The target is a DUF5615 domain-containing protein from Actinomycetes.

Target sequence: MKAALQASNGVRVEGVTEDNVVAVLEAMARGGNAVVSSDADPDNVFIQVWLRDNGVYQLEYRAGKPTRHYQTLTVSRDKVAAAFAGWLADDESWKEAFQWKDIGDWFG

Starting nanobody, numbered sequentially along the chain rather than by an antibody scheme: QLQLVESGGGLVQAGGSLRLSCTASGSTERMGWFRQGPGKEREFVAYIYGFGSYTYYADSVKGRFTISRDNAKNTLYLQMNSLKSEDTAVYYCAAAADPTAVDKVWGKGTRVTVSS

The predicted pose of the binder on its target:
């Protein structure tokens, strides 16, 4: 999937790769975030993560419209990296590593 | 228990501006504005997460409304510009303090009436 990365530390990458994502996650400070958005529909097709002050990653993705928006929490940077890699590969299997909460009613 | 109190509603002419506020009794991470017009279901207006770096708007208000927050005051804002009669509604603040919580805590609402 062709996509762009934006991170709270100012990094912006077009044509983002798995290596770009890994580097951003390794450099991410608490309070930081990163978003990878599809070039085809950046407002509605994306995956994003925040590293919370308590060291927990908050991972979210939007699957084509605002009301299809899901959230999970993990302490594992490796699971987050795998989720971004799977998302970039347009693969559904990465979703199975998490218990997703549907938060779509926050958006419509 | 987290409590939310909205203020800033009132009567305003079309084309005018209002700023709504919502003060939370404690720290919050996920907040939004919703509204309910006469005879309508409650609808999404705007969303903000965490420290104010991530926002979303309903298409009907995009470009006219701005959501923001002051974390030191636990206060959420909605700046409403270029108001239309269709914006007449009771505006509700919503929050979830815990990212694992799916349910919203709601304020009592503040009434906005836009006259022509």
């Amino acid at each position: 999937m062709k996509a762009a990365l934006q991170a709270s530390n100012g990094v912006r990458v077009e044509g983002v790769t798995e290596d770009n994502v890994v580097a951003v996650l390794e450099a991410m400070a608490r309070g930081g975030n990163a978003v990878v958005s599809s070039d085809a529909d950046p407002d509605n097709v994306f995956i994003q993560v925040w590293l919370r002050d308590n060291g927990v990653y908050q991972l979210e993705y939007r699957a084509g419209k605002p009301t299809r928006h899901y959230q999970t929490l993990t302490v594992s940077r490796d699971k987050v990296a795998a989720a971004f890699a799977g998302w970039l590969a347009d693969d559904e299997s990465w979703k199975e590593a998490f218990q997703w909460k549907d938060i779509g009613d926050w958006f419509g | 228990q987290l409590q939310l109190v909205e203020s800033g509603g009132g009567l305003v002419q079309a084309g005018g501006s209002l700023r709504l506020s919502c003060t939370a009794s404690g720290s919050t991470e996920r907040m939004g504005w919703f509204r309910q017009g006469p005879g309508k279901e409650r609808e999404f207006v705007a969303y903000i997460y965490g420290f104010g770096s991530y926002t979303y708007y309903a298409d009907s208000v995009k470009g006219r409304f701005t959501i923001s927050r002051d974390n030191a005051k636990n206060t959420l804002y909605l700046q409403m510009n270029s108001l239309k009669s269709e914006d007449t509604a009771v505006y509700y603040c919503a929050a979830a303090a815990d990212p694992t919580a799916v349910d919203k805590v709601w304020g009592k609402g503040t009434r906005v009436t836009v006259s022509s």

All structures and binding outcomes here were computed, not measured.

## Variant 1: P99H

Pro99, in the binder's CDR3 loop, lay against target Arg52 and hydrogen-bonded through its backbone to target Gln71. With P99H, the complex was predicted to be about as stable as before, so the starting design remained the incumbent. Histidine gave up the Arg52 contact but kept the backbone bond, which probably needs no particular side chain.

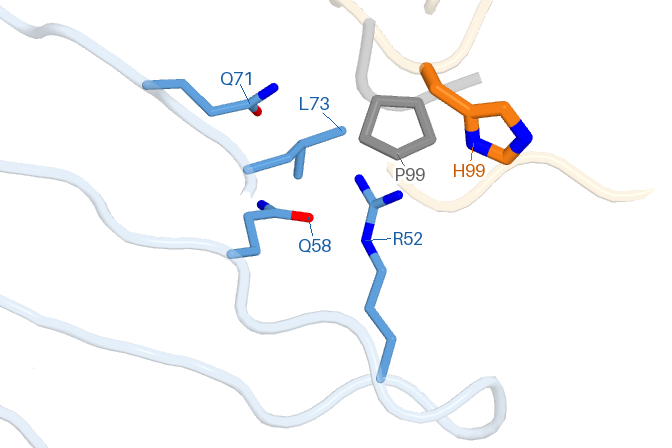
P99H beside target Arg52, Gln58, Gln71 and Leu73, with the old side chain gray, the new one orange and target residues blue. Dashes in these pictures mark polar contacts in a single prediction; some don't hold up in repeat predictions, and the text doesn't count them.

## Variant 2: R30N

The binder's Arg30, in CDR1, formed a salt bridge with target Glu60, hydrogen-bonded to Gln71 and rested on Trp106. The model indicated greatly impaired binding for R30N, and the edit was dropped. The variant could not be placed reliably on the target. Asparagine may be too short to span those partners.

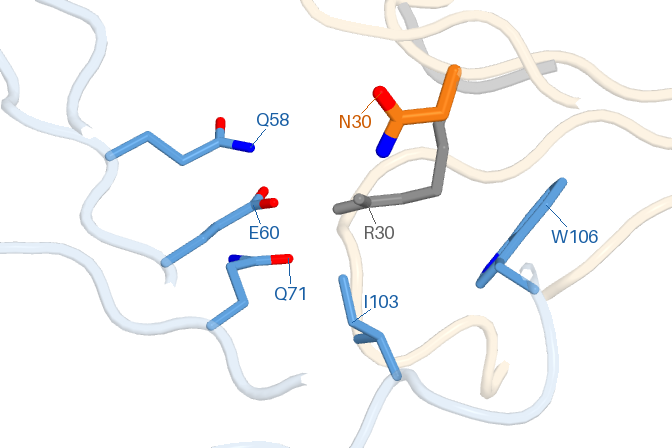
R30N laid onto the earlier design's pose, near target Glu60, Gln71 and Trp106.

## Variant 3: R30H

R30H put a ring in place of the same arginine, next to target Glu60, Gln71 and Trp106. The swap was predicted to leave a much weaker binder and was not kept. Again no dependable binding geometry emerged. Histidine can stack and hydrogen-bond, but it plausibly lacked the reach of a long, flexible side chain.

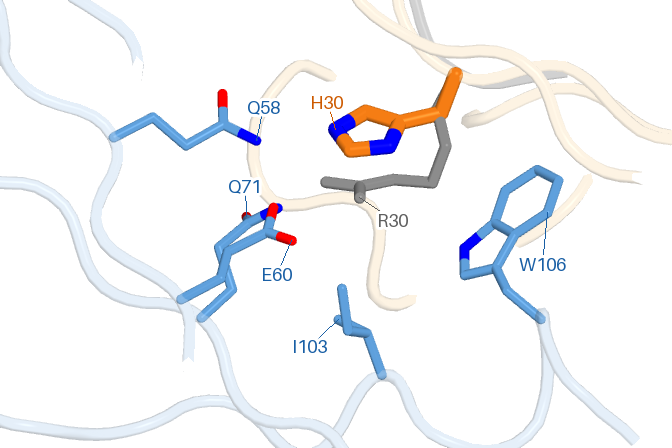
R30H with target Gln58, Glu60, Gln71 and Trp106.

## Variant 4: E29R + S53A

The binder's Glu29, in CDR1, formed a salt bridge with target Arg52, while its Ser53, in CDR2, only grazed target Asn33. With E29R + S53A, the complex was predicted to be far less stable, and the incumbent stayed. The model settled on no trustworthy arrangement. Repulsion between the new arginine and target Arg52 is a plausible cause, although neither edit was tested alone.

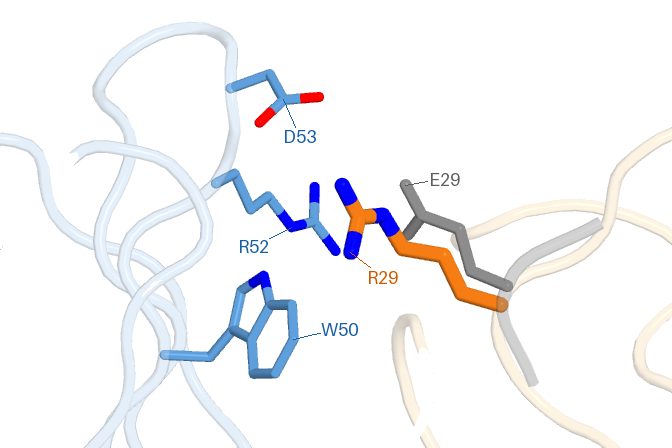
E29R with target Trp50, Arg52 and Asp53.

## Variant 5: G50W

Gly50, in the binder's CDR2, had no consistent contact with the target. The model indicated improved binding for G50W, which became the incumbent.

The new indole lay against the target's own Trp50 and its Arg52, both on strands, probably covering surface that glycine had left bare. Next door, binder Tyr49 traded its hydrogen bond to target Gln58 for bonds to Gln48 and Glu60, while binder Arg30 lost its salt bridge to Glu60.

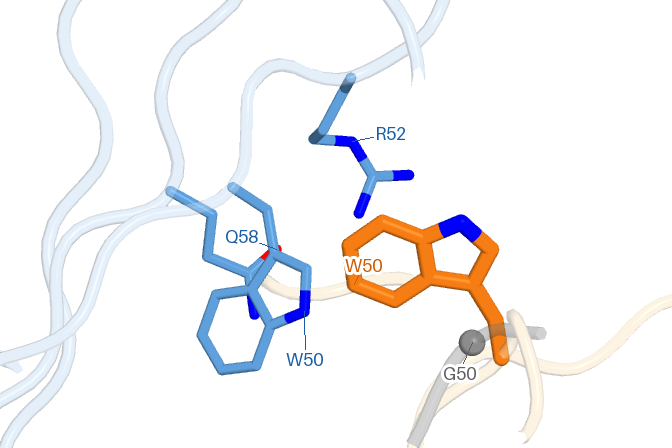
G50W with target Trp50, Arg52 and Gln58.

## Variant 6: E29D + F51D

Binder Glu29 paired with target Arg52, and binder Phe51, in CDR2, leaned on target Trp50. Swapping in E29D + F51D gave a weaker predicted binder, and the pair was set aside. Asp29 kept the salt bridge, but Asp51 hardly reached the tryptophan, and binder Tyr54 lost contact with target Asn33 and Val35. A new hydrogen bond from binder Ser53 to target Trp50 apparently did not make up for the lost packing.

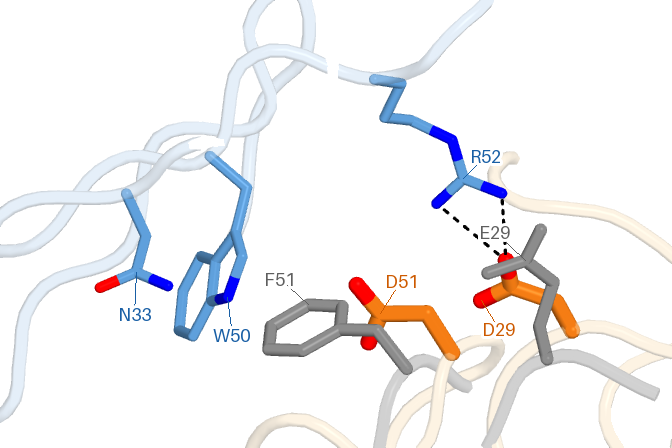
E29D + F51D with target Asn33, Trp50 and Arg52.

## Variant 7: R30E + Y54R

In the incumbent, Arg30 hydrogen-bonded to target Gln71 and lay along Ile103 and Trp106. Binder Tyr54, in CDR2, bonded to target Asn33 and covered Val35 and Gln48. With R30E + Y54R, the modelled complex was about as stable as before, and the incumbent was retained.

Glu30 hydrogen-bonded to target Gln58 but sat near the like charge of Glu60. Arg54 lay over target Val35 and bonded to Gln48. Arginine was therefore not indispensable at binder position 30, though a gain from one edit may have masked a cost from the other.

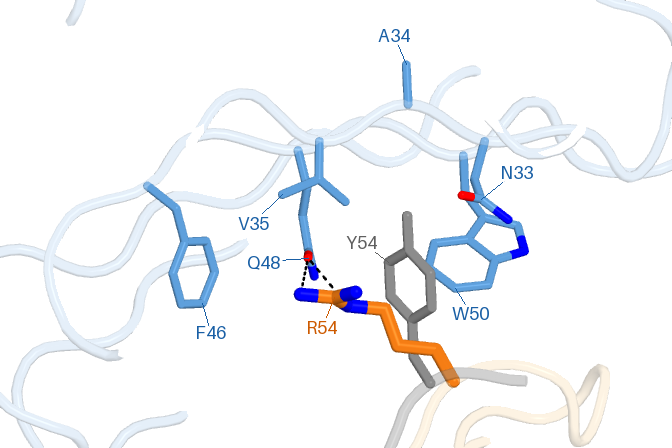
Y54R with target Asn33, Val35, Gln48 and Trp50.

## Variant 8: Y47W + P99Y

Binder Tyr47, at the edge of CDR2, contacted Trp106 and Phe107 in a target helix. Binder Pro99 touched target Arg52 and Leu73 and made its backbone bond to Gln71. The model indicated impaired binding for Y47W + P99Y, and neither edit was kept.

Tyr99 retained proline's contacts and added target Gln58. However, both Trp47 and the binder's framework Phe44 lost touch with target Trp106, and binder Arg30 lost its bond to Gln71. The larger rings may have disturbed the fit around the helix, but their effects could not be separated.

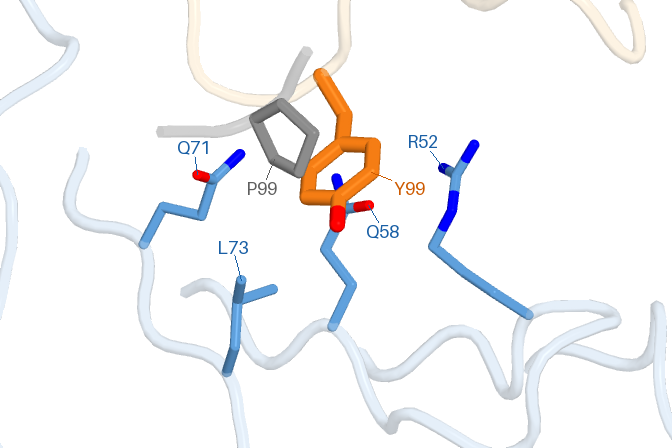
P99Y with target Arg52, Gln58, Gln71 and Leu73.

## Variant 9: S53R

Binder Ser53 sat at the rim of the interface, just brushing target Asn33. Swapping in S53R left a weaker binder in the prediction, so serine stayed. Arginine made only glancing contact with target Ser8, Gly31 and Asn33. It found no firm partner, but the contacts did not otherwise explain the loss.

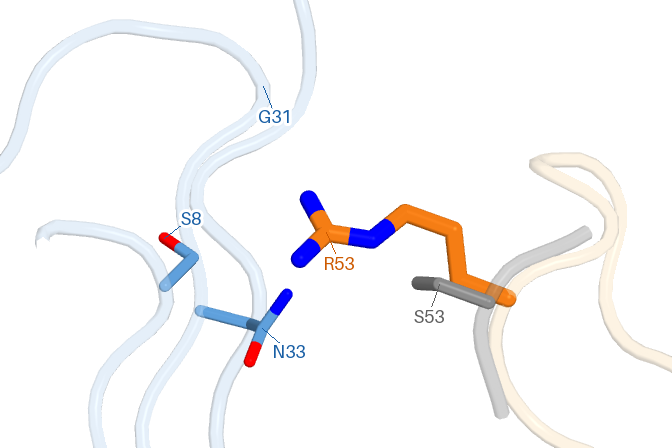
S53R with target Ser8, Gly31 and Asn33.

## Variant 10: R30I

R30I put a branched hydrophobic residue where the binder's arginine had bonded to target Gln71 and touched Ile103 and Trp106. The resulting complex was predicted to be far less stable, and the edit was dropped. No reliable placement was found. Together with the asparagine, histidine and glutamate variants, this suggested that the position needs both reach and a polar tip.

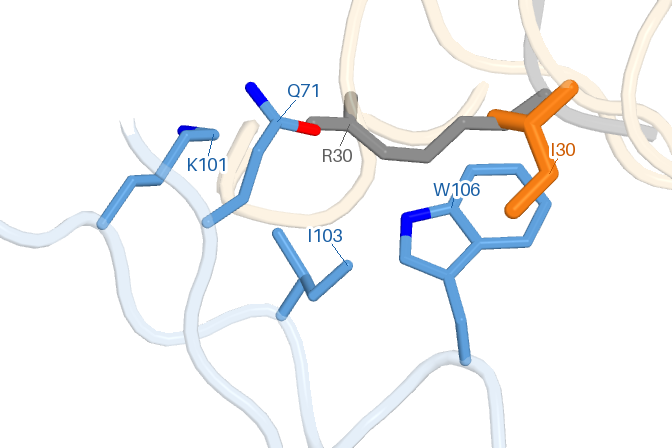
R30I laid onto the earlier design's pose, near target Gln71, Ile103 and Trp106.

## Variant 11: E29D

E29D, this time alone, shortened the binder's acidic partner for target Arg52 by a methylene. The model indicated improved binding, and the design carrying G50W + E29D became the incumbent.

The salt bridge persisted, and binder Thr100 gained a backbone hydrogen bond to Lys101 in a target loop. The shorter side chain may hold the same ion pair with less flexibility to lose. Variant 6 differed from this one only by F51D, which pinned the earlier loss on that edit.

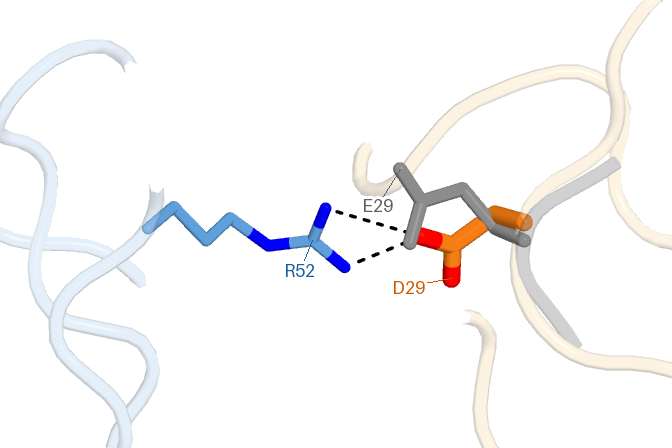
E29D with target Arg52.

## Variant 12: W50D + A95L

The binder's Trp50 covered target Trp50, Arg52 and Gln58, while its Ala95, at the base of CDR3, skimmed target Trp106. Swapping in W50D + A95L was predicted to leave a far weaker binder, and the incumbent stayed. The model could not dock the variant with any certainty. Loss of the indole's packing, crowding by leucine near the target helix, or both could have been responsible.

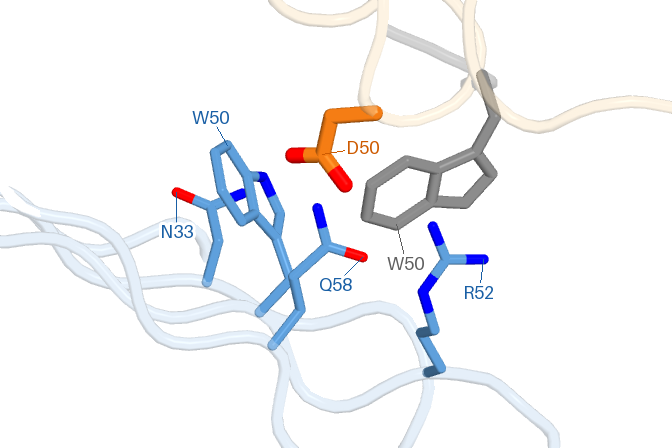
W50D laid onto the earlier design's pose, near target Trp50, Arg52 and Gln58.

## Variant 13: Y54Q + P99N

Binder Tyr54 hydrogen-bonded to target Asn33 and rested on Val35 and Trp50, while binder Pro99 met target Arg52 and Gln71. With Y54Q + P99N, the computed complex was less stable, and the pair was not kept.

Asn99 preserved proline's contacts, touched target Leu73 and bonded to Gln58. Gln54 only brushed target Val35 and Gln48, and binder Trp50 came away from target Arg52 and Gln58. Thinner CDR2 packing probably outweighed the added hydrogen bond, though either edit could have contributed.

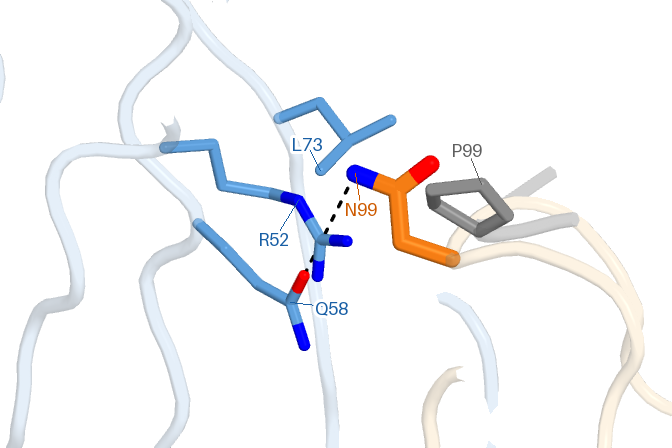
P99N with target Arg52, Gln58 and Leu73.

## Variant 14: A96F

Ala96, in the binder's CDR3, was in light contact with target Trp106. For A96F the model indicated severely impaired binding, so alanine stayed. No credible complex was available to inspect. A phenyl ring would probably compete for the space that the target's tryptophan occupies, since light contact need not mean spare room.

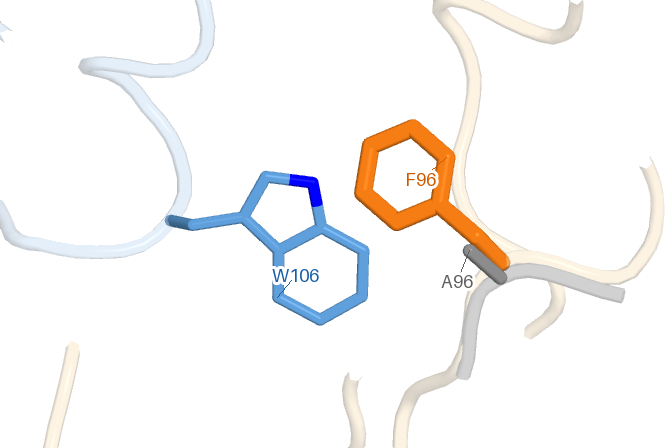
A96F laid onto the earlier design's pose, beside target Trp106.

## Variant 15: G32W + Y56Q

Binder Gly32, just after CDR1, lay at the fringe of target Trp106, and binder Tyr56, at the end of CDR2, contacted target Arg62 and Phe107. Swapping in G32W + Y56Q gave a much weaker predicted binder, and both edits were dropped.

The nanobody docked differently, with Trp32 making no lasting contact and Gln56 scarcely reaching target Phe107. Added bulk near Trp106 and the loss of an aromatic partner for Phe107 could each have unseated it.

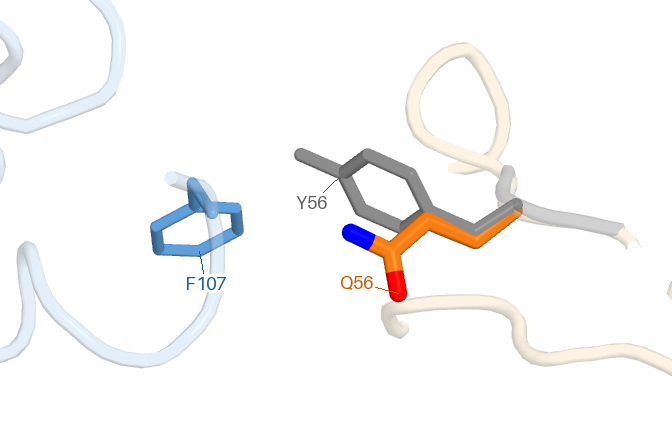
Y56Q beside target Phe107, with the old binder laid onto the new pose.

## Variant 16: Y49Q + A94D

Binder Tyr49 hydrogen-bonded to target Gln48 and Glu60 and lay against target Trp50, while binder Ala94, at the start of CDR3, touched target Trp106. With Y49Q + A94D, the complex was predicted to be less stable, and the incumbent stayed.

Gln49 kept the Trp50 contact and the Glu60 bond but not the bond to Gln48. Asp94 still met Trp106, while binder Lys104 exchanged its salt bridge with target Asp105 for a bond to that residue's backbone. The lost polar contacts and a charge pressed against an indole were both plausible costs.

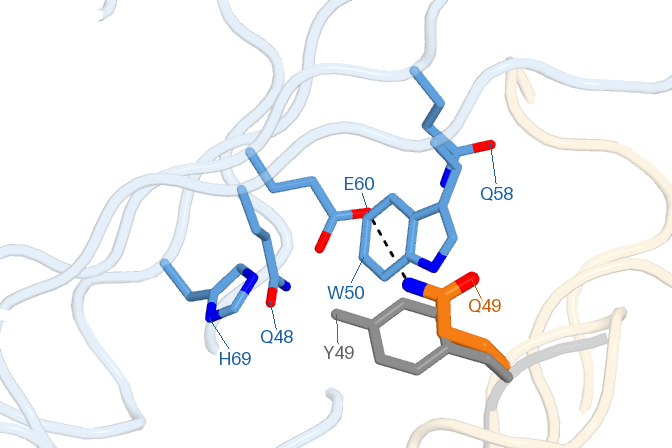
Y49Q with target Gln48, Trp50, Gln58 and Glu60.

## Variant 17: F51D + Y54R

The binder's Phe51 and Tyr54 both leaned on target Trp50, and Tyr54 also touched target Val35 and bonded to Asn33. The model indicated greatly improved binding for F51D + Y54R, and this variant became the incumbent.

Arg54 stretched across target Val35 and Trp50 and hydrogen-bonded to Gln48. Asp51 only grazed target Gly31 and Trp50, while binder Ser53 gained a bond to that tryptophan. This design differed from variant 6 only by Y54R, so arginine accounted for the gain in that background, probably by combining a long packing surface with a hydrogen-bonding tip. Whether Asp51 helped once Arg54 was present remained untested.

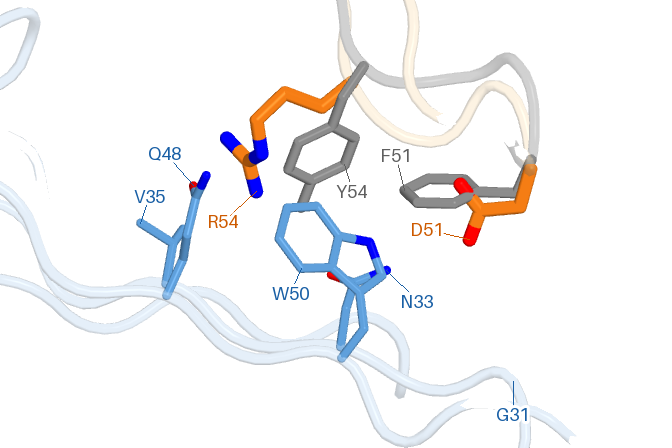
F51D + Y54R with target Gly31, Asn33, Val35, Gln48 and Trp50.

## What the predictions favored

The best design overall was variant 17, carrying E29D + G50W + F51D + Y54R. It was predicted to bind far better than the starting nanobody, and its interface was modelled with confidence.

Final sequence: QLQLVESGGGLVQAGGSLRLSCTASGSTDRMGWFRQGPGKEREFVAYIYWDGSRTYYADSVKGRFTISRDNAKNTLYLQMNSLKSEDTAVYYCAAAADPTAVDKVWGKGTRVTVSS

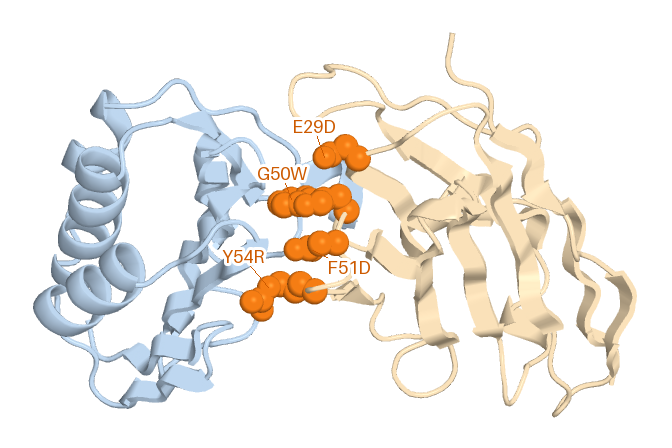
The whole final complex, with the target pale blue, the binder pale orange and the side chains from E29D + G50W + F51D + Y54R as orange spheres.

Around the target's helical Trp106 and Phe107, the predictions favored an aromatic cradle with room left inside it. The binder's Phe34, Phe44, Tyr47 and Tyr56 supplied the rings, its positions 32 and 94 to 96 stayed small, and its Lys104 paired with target Asp105.

On the target's strands, they favored broad packing edged with polar bonds. That meant tryptophan at binder position 50 over target Trp50, Arg52 and Gln58, tyrosine at 49 for target Gln48 and Glu60, and arginine at 54 across target Val35 and Gln48. Binder position 29 did best with an acid, preferably aspartate, facing target Arg52, while binder Arg30 linked target Gln71 to Trp106. Binder position 99 bonded through its backbone and tolerated histidine.

The predictions disfavored shorter or purely hydrophobic replacements at binder position 30, phenylalanine at 96, arginine at 53, and aspartate at 51 while 54 was still tyrosine. On the less certain evidence of paired edits, they also argued against a positive charge at 29, bulk at 32 or 95, an acid at 50 or 94, and glutamine in place of the interface tyrosines.